Scientist: How does a small binder hold on to a site where exposed hydrophobic side chains and a strand's backbone lie among charged residues? The target is a transketolase-like pyrimidine-binding domain-containing protein from a marine metagenome.

Target sequence: MGICEQSIISVASGMALEGLKPWIYTITPFLIERPFEQIKLDIDQQNVNVNLVGFADYPTLGPTHTEINAKKMMKLFNNIESFFPSDGDETEKMILQAYEREGPSFISLKSDPTLTRSITGTK

Starting minibinder: QSRKSEEVVRAILRIFRRLQYGEDDDEEEEDPFSRRLAYDTPDFRIYQYRLPDGFVLLVVEPKSAAQ

In silico complex, binder last:
Amino acid sequence: MGICEQSIISVASGMALEGLKPWIYTITPFLIERPFEQIKLDIDQQNVNVNLVGFADYPTLGPTHTEINAKKMMKLFNNIESFFPSDGDETEKMILQAYEREGPSFISLKSDPTLTRSITGTK
Amino acid sequence: QSRKSEEVVRAILRIFRRLQYGEDDDEEEEDPFSRRLAYDTPDFRIYQYRLPDGFVLLVVEPKSAAQ
Repeated sequence: MGICEQSIISVASGMALEGLKPWIYTITPFLIERPFEQIKLDIDQQNVNVNLVGFADYPTLGPTHTEINAKKMMKLFNNIESFFPSDGDETEKMILQAYEREGPSFISLKSDPTLTRSITGTK
Repeated sequence: QSRKSEEVVRAILRIFRRLQYGEDDDEEEEDPFSRRLAYDTPDFRIYQYRLPDGFVLLVVEPKSAAQ
């Protein structure tokens, strides 16, 4: 089903209209590129309180390239506020800013080496 | 009140870090649209939905009706 991303965006928008605070998380290209039109129509134009979180450490070229592309794409929106934290302290503060603001947000989330958990550990 | 928000944010971030680092206690064998209670405190709960293509939806629900 190639439209699951579009449906997820629409469902989250409906939840926000009902007063919930939904968060949508996946790897950044899947999050902002595949459902771009639905984000624009259902989240940005309606100015609803949906928070988008993109994992930027997807293994293609690392987070620097992914975030440069995300910054360019996110400038196309009018109401979504974008956050690109540099470390764990900024990450927590910016997620708090997104949680407390009225309106939609996008947060770029990277691996935080100071929180050190092995990605491929035995457990 | 900002302490309540901080608690919610820390819970959300903890869930995101579990997702990033591959903690897999009970997510891969469940129904793709089944709701999981990922966090439950006296003041709020967080529901997690695991969806296709690695999408995860979190919904924060306060427990107080007076809010």

Colleague: The starting design lays its first helix across target Trp23, Tyr25 and Ile95, and pairs its third strand with the target's backbone. All structures and binding effects here are computed estimates that only experiments could confirm.

Scientist: What happens with Gln20→Ile + Leu58→Ile + Glu61→Gln in the binder?

Colleague: That variant is predicted to bind better and becomes the parent sequence. Ile20, on the helix, keeps target Phe55 and trades Leu109 for Ile119, plausibly suiting these nonpolar neighbors. On the strand, Ile58 keeps the backbone pairing with target Trp23, and Gln61 reaches target Leu20. No change can take sole credit.

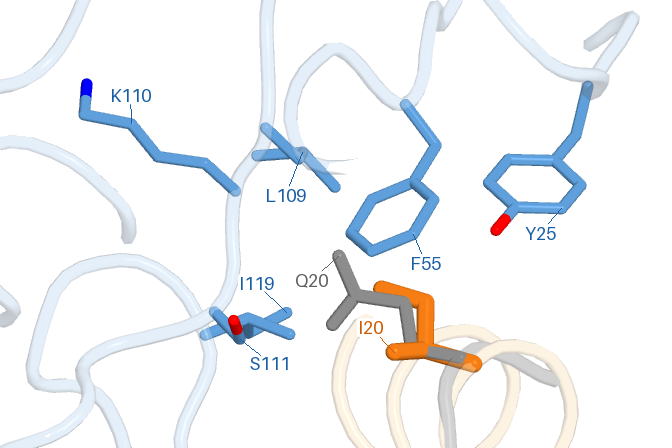
Gln20→Ile near target Phe55, Leu109 and Ile119, with the old side chain gray, the new one orange and target residues blue. In every panel, a dashed line is a polar contact in that particular model; a bond that most other predictions lack is treated as absent in the text.

Scientist: And Val8→Phe + Ile12→Leu + Leu13→Asn + Ile20→Tyr, all on the helix?

Colleague: It is predicted to bind far worse. Yet Tyr20 adds hydrogen bonds to target Asp57 and Ser111, Asn13 adds one to target Glu92, and Phe8 and Leu12 keep their positions' partners. Burying polar groups may cost more than these bonds repay, but the contacts don't settle it.

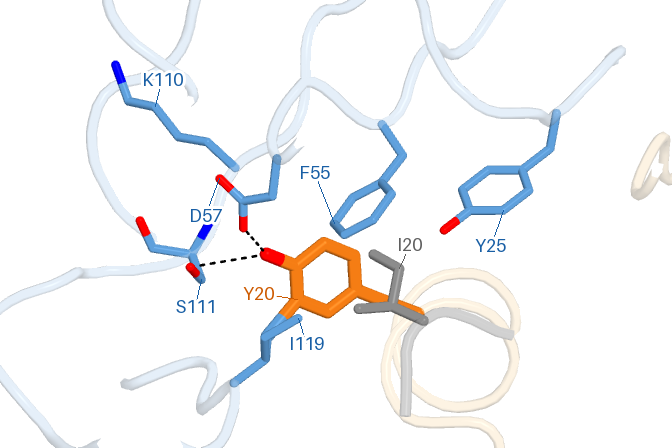
Ile20→Tyr beside target Phe55, Asp57 and Ser111.

Scientist: What about Tyr21→His + Phe55→His + Val59→Glu?

Colleague: It scores below the parent sequence. His21 exchanges target Arg117 and Ser118 for a hydrogen bond to Thr116, and His55 loses target Ile24 and Leu31. Glu59 puts a charge against target Met15 and Leu20, which probably suit valine better.

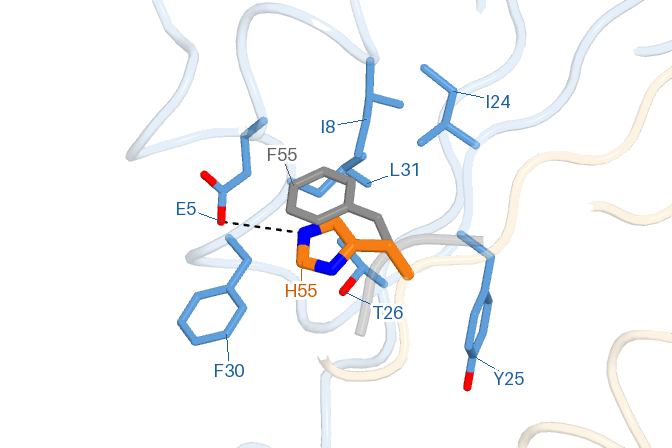
Phe55→His near target Ile8, Ile24 and Phe30.

Scientist: How does Ser5→Arg + Ile12→Tyr + Gly54→Tyr fare?

Colleague: The set is predicted to diminish binding. Arg5 forms a salt bridge with target Glu100 but gives up Tyr99. Tyr12 hydrogen-bonds to target Trp23, and Tyr54 reaches target Ile27 and Phe30. Binder Arg17 loses contacts, though no clear cause emerges.

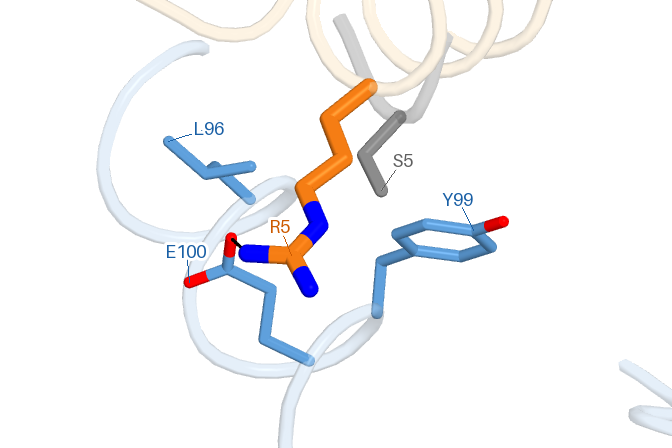
Ser5→Arg beside target Tyr99 and Glu100.

Scientist: Suppose we take Arg17→Asp + Phe55→Asn + Val60→Glu?

Colleague: Together they are predicted to be harmless, with no gain, so the parent sequence stays. Asp17 hydrogen-bonds to target Ser118, and Glu60 to target Tyr99 while losing its backbone pairing with Lys21. Asn55 retains only target Thr26, suggesting that the old ring's broad contact around Ile8 and Phe30 is dispensable.

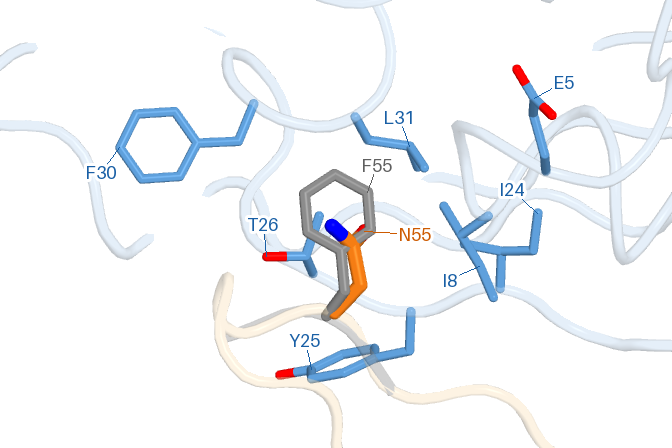
Phe55→Asn near target Ile8, Thr26 and Phe30.

Scientist: What of Ser5→Pro + Phe16→Glu + Leu19→Ala?

Colleague: This combination is predicted to be very harmful. Binder Phe16 fills a hydrophobic patch of target Trp23, Tyr25, Val53, Ile95 and Leu109. Glu16 touches only Val53 and Leu109, and its charge is probably costly there. Pro5 loses the hydrogen bond to target Glu100, while Ala19 still meets target Tyr25.

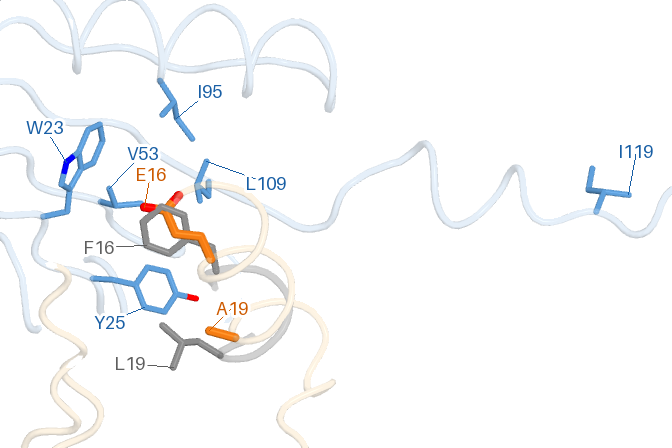
Phe16→Glu + Leu19→Ala near target Trp23, Tyr25, Val53 and Leu109.

Scientist: On the third strand, what does Val56→Leu + Leu57→Lys + Ile58→Thr do?

Colleague: It is predicted to diminish binding sharply. Binder positions 56 and 58 keep their backbone bonds to target Tyr25 and Trp23, so side chains may be responsible. Lys57 brings a charge to nonpolar target Met15 and Ile24, where leucine rested against Met15.

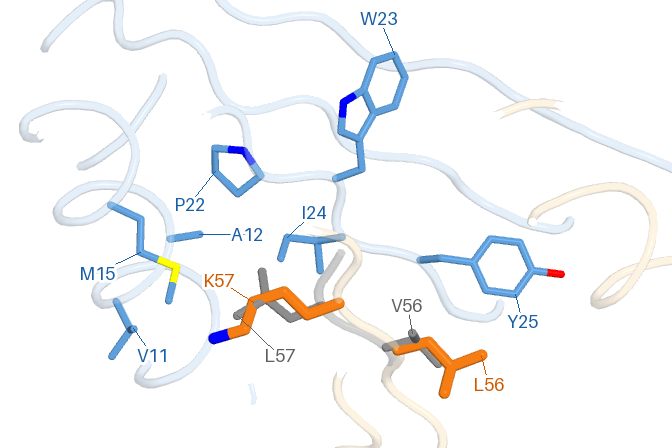
Leu57→Lys + Val56→Leu near target Met15, Ile24 and Tyr25.

Scientist: And Phe16→Ala + Arg17→Ala + Ile58→Ala?

Colleague: That one is predicted to bind worse. Ala16 touches only target Tyr25 and Phe55, probably leaving the hydrophobic patch underfilled. Ala17 loses target Lys123, while Ala58 preserves the strand pairing.

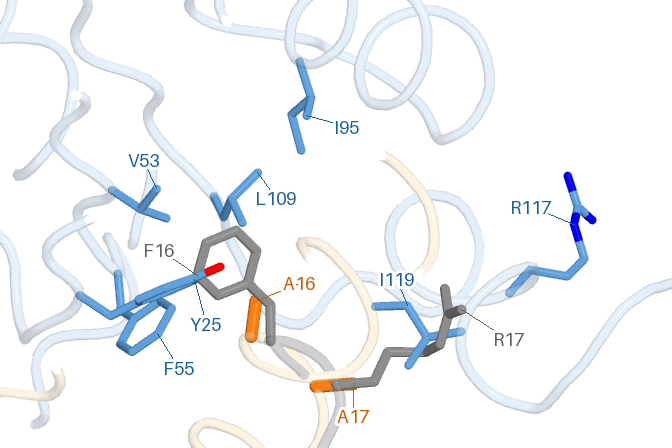
Phe16→Ala + Arg17→Ala near target Tyr25, Phe55 and Ile119.

Scientist: Where does Leu13→Lys + Leu19→Lys + Tyr21→Leu + Gly54→Pro land?

Colleague: It scores below the parent sequence. Lys13 gains a salt bridge to target Glu92 but loses Ile95, and Lys19 sets a charge beside target Tyr25. Leu21 loses tyrosine's loop contacts and merely grazes target Thr120. Pro54 reaches target Ile27 and Phe30, but the losses may outweigh these gains.

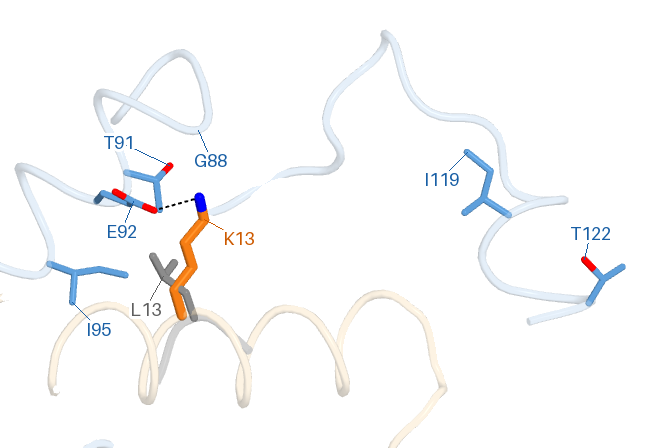
Leu13→Lys beside target Glu92 and Ile95.

Scientist: How about Leu19→Phe + Glu23→Lys + Leu51→Ala + Val60→Leu?

Colleague: The variant is predicted to bind much worse. Reversing the charge at binder loop position 23 removes a salt bridge with target Arg117. Phe19, Ala51 and Leu60 keep their positions' partners, so the contacts hardly explain so large a drop.

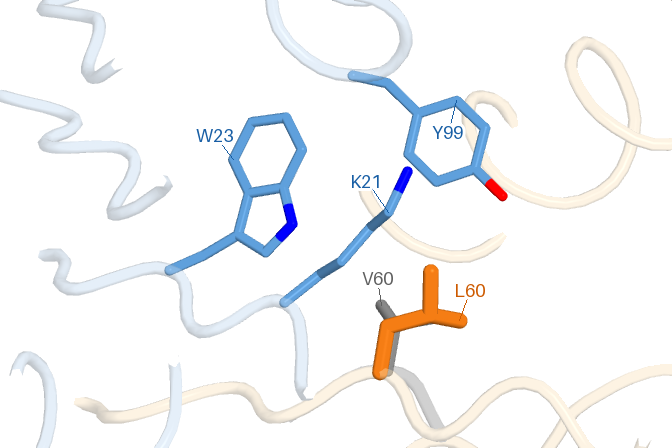
Val60→Leu near target Lys21 and Tyr99.

Scientist: What comes of Val9→Ala + Leu13→Tyr + Asp31→Pro + Phe55→Gly?

Colleague: It scores about level with the parent sequence, which stays. Ala9 still touches target Ile95 and Leu96, and Tyr13 extends to target Gly88 and Thr91. Neither Pro31 nor Gly55 holds a steady contact. The binder shifts position, complicating the comparison, but again manages without its Phe55.

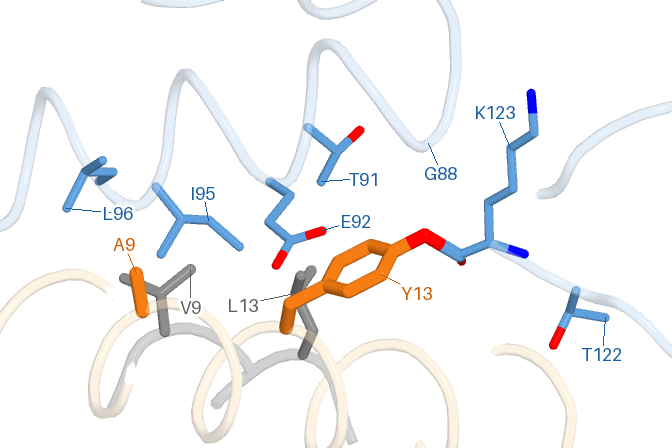
Leu13→Tyr + Val9→Ala near target Thr91, Ile95 and Leu96.

Scientist: And Phe16→Trp + Leu57→Glu + Ile58→Val?

Colleague: These are predicted to be harmful together. Trp16 meets the same target residues as phenylalanine, and Val58 keeps the backbone pairing. Glu57 only brushes target Met15 and its neighbors. A charge there is a plausible cause, though tryptophan's bulk could contribute.

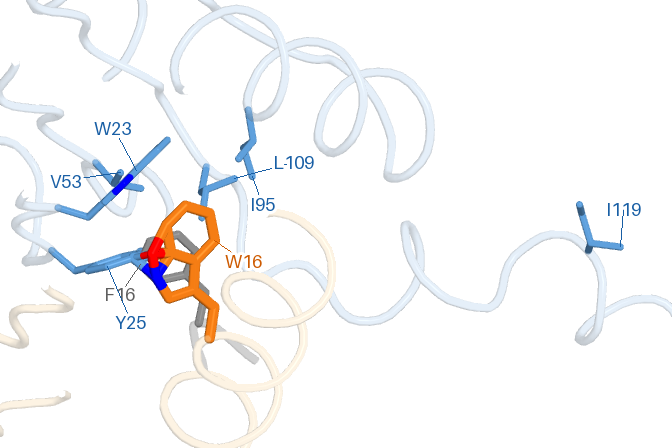
Phe16→Trp among target Trp23, Tyr25, Ile95 and Leu109.

Scientist: What does Gln1→His + Ile12→Leu + Asp53→Glu + Phe55→Gly give?

Colleague: It is predicted to boost binding and becomes the new parent sequence. Unlike glutamine, His1 engages the target, touching Leu96 and hydrogen-bonding to Glu100. Glu53, in a loop, forms a salt bridge with target Arg34, though it remains near the like-charged target Glu5. Leu12 stays against target Trp23, and Gly55 makes only faint contact. The new polar bonds may help, but no change is isolated.

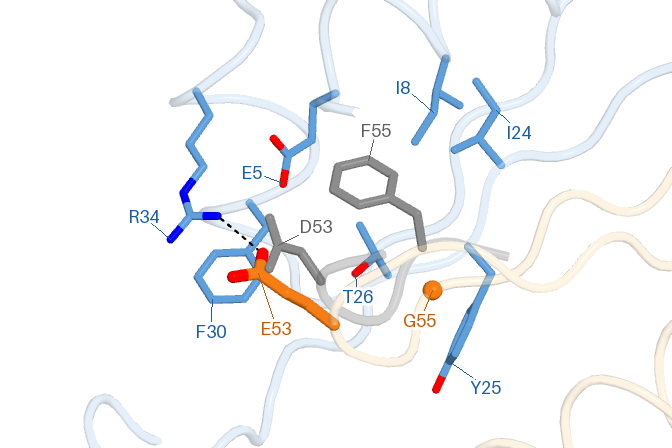
Phe55→Gly + Asp53→Glu near target Glu5, Phe30 and Arg34.

Scientist: Then what about Leu12→Pro + Phe33→Tyr + Leu57→Glu + Val59→Pro?

Colleague: It scores far below the new parent sequence, and no reliable bound arrangement is predicted. The old side chains touched target Trp23, Ile3, Met15 and Leu20. Proline lacks a backbone hydrogen-bond donor and may disrupt both helix and strand, while position 57 again carries a charge.

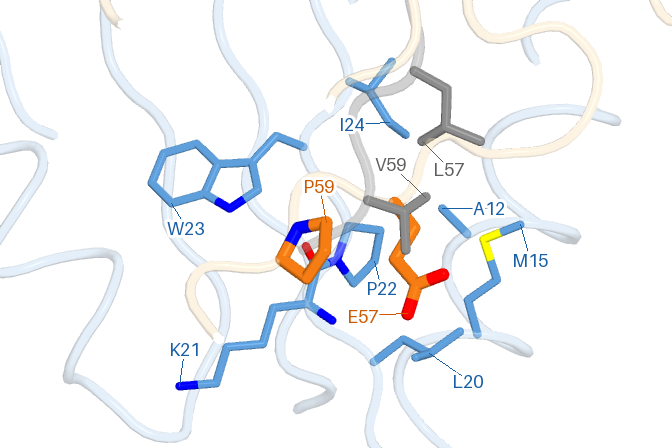
Leu57→Glu + Val59→Pro near target Met15 and Leu20, with the variant laid onto the parent sequence's pose.

Scientist: How does Arg3→Pro + Val8→Ala + Leu13→Tyr compare?

Colleague: It is predicted to bind about equally well and is not carried forward. Binder position 3 has no steady contact either way, and Ala8 still touches target Tyr99. Tyr13 keeps target Glu92 and Ile95, trading Ile119 for Gly88 and Thr91. Binder Val9 and Leu12 gain target Tyr99, perhaps compensating for the smaller alanine.

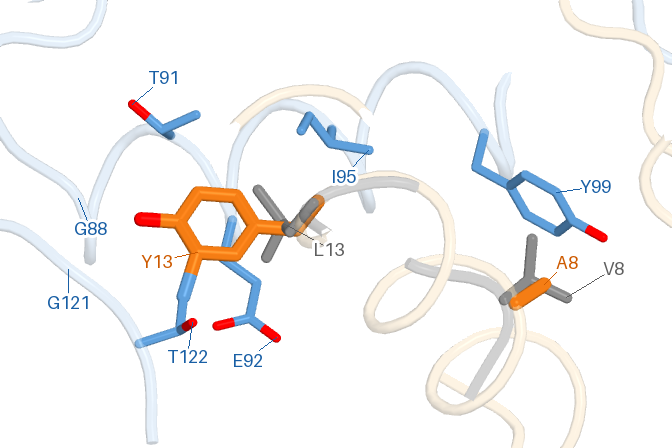
Leu13→Tyr + Val8→Ala near target Thr91, Ile95 and Tyr99.

Scientist: And Val8→Ala + Leu13→Ser + Arg17→Tyr + Val56→Phe?

Colleague: The set is predicted to be harmless but no help, so the parent sequence stays. Ser13 only skims target Glu92 and Ile95, and Tyr17 loses target Ile119, suggesting neither position is essential. Ala8 keeps target Tyr99, and Phe56 keeps the backbone pairing with target Tyr25.

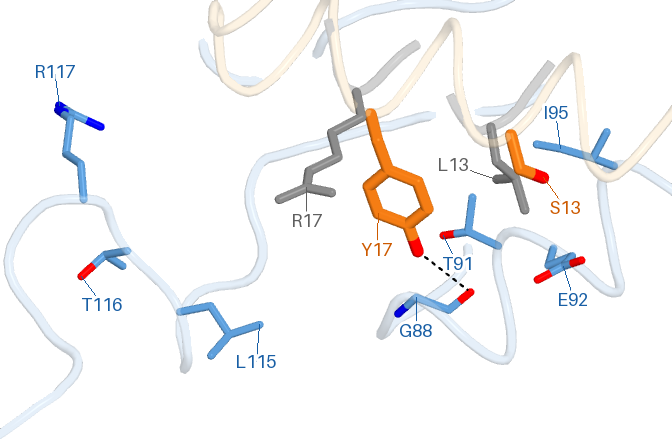
Arg17→Tyr + Leu13→Ser near target Glu92, Ile95 and Arg117.

Scientist: Which design comes out best overall?

Colleague: The one carrying Gln1→His + Ile12→Leu + Gln20→Ile + Asp53→Glu + Phe55→Gly + Leu58→Ile + Glu61→Gln. It is predicted to bind better than the start, with a confidently modelled interface.

Final sequence: HSRKSEEVVRALLRIFRRLIYGEDDDEEEEDPFSRRLAYDTPDFRIYQYRLPEGGVLIVVQPKSAAQ

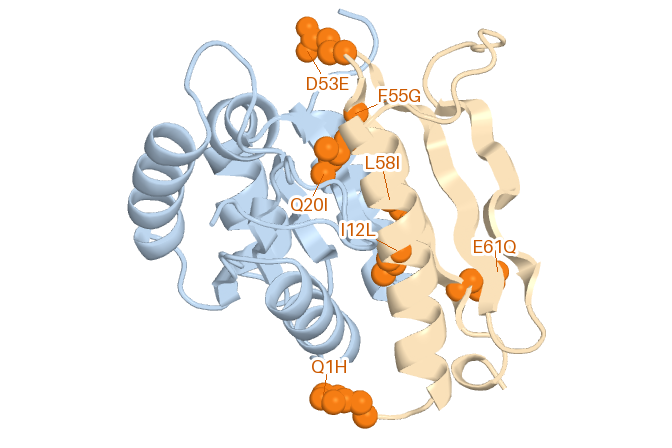
The final complex, with the target pale blue, the binder pale orange and side chains that differ from the start as orange spheres.

Scientist: So what does this target want from a binder?

Colleague: The predictions favor a hydrophobic helix face beside a paired strand, although grouped changes make each preference an inference. On the helix, they favor phenylalanine at 16 in the target's Trp23 and Tyr25 patch, with aliphatic residues at 12, 19 and 20, and tyrosine at 21 against the target's loop. On the strand, they favor backbone pairing at 56, 58 and 60, with nonpolar side chains at 57 and 59 facing target Met15. Around the rim, binder His1, Ser5 and Glu53 supply polar partners for target Glu100 and Arg34. Binder positions 8, 13, 17 and 55 tolerate some variety. The predictions disfavor charges at 16, 57 or 59, proline within the helix or paired strand, and trading hydrophobic packing for a salt bridge.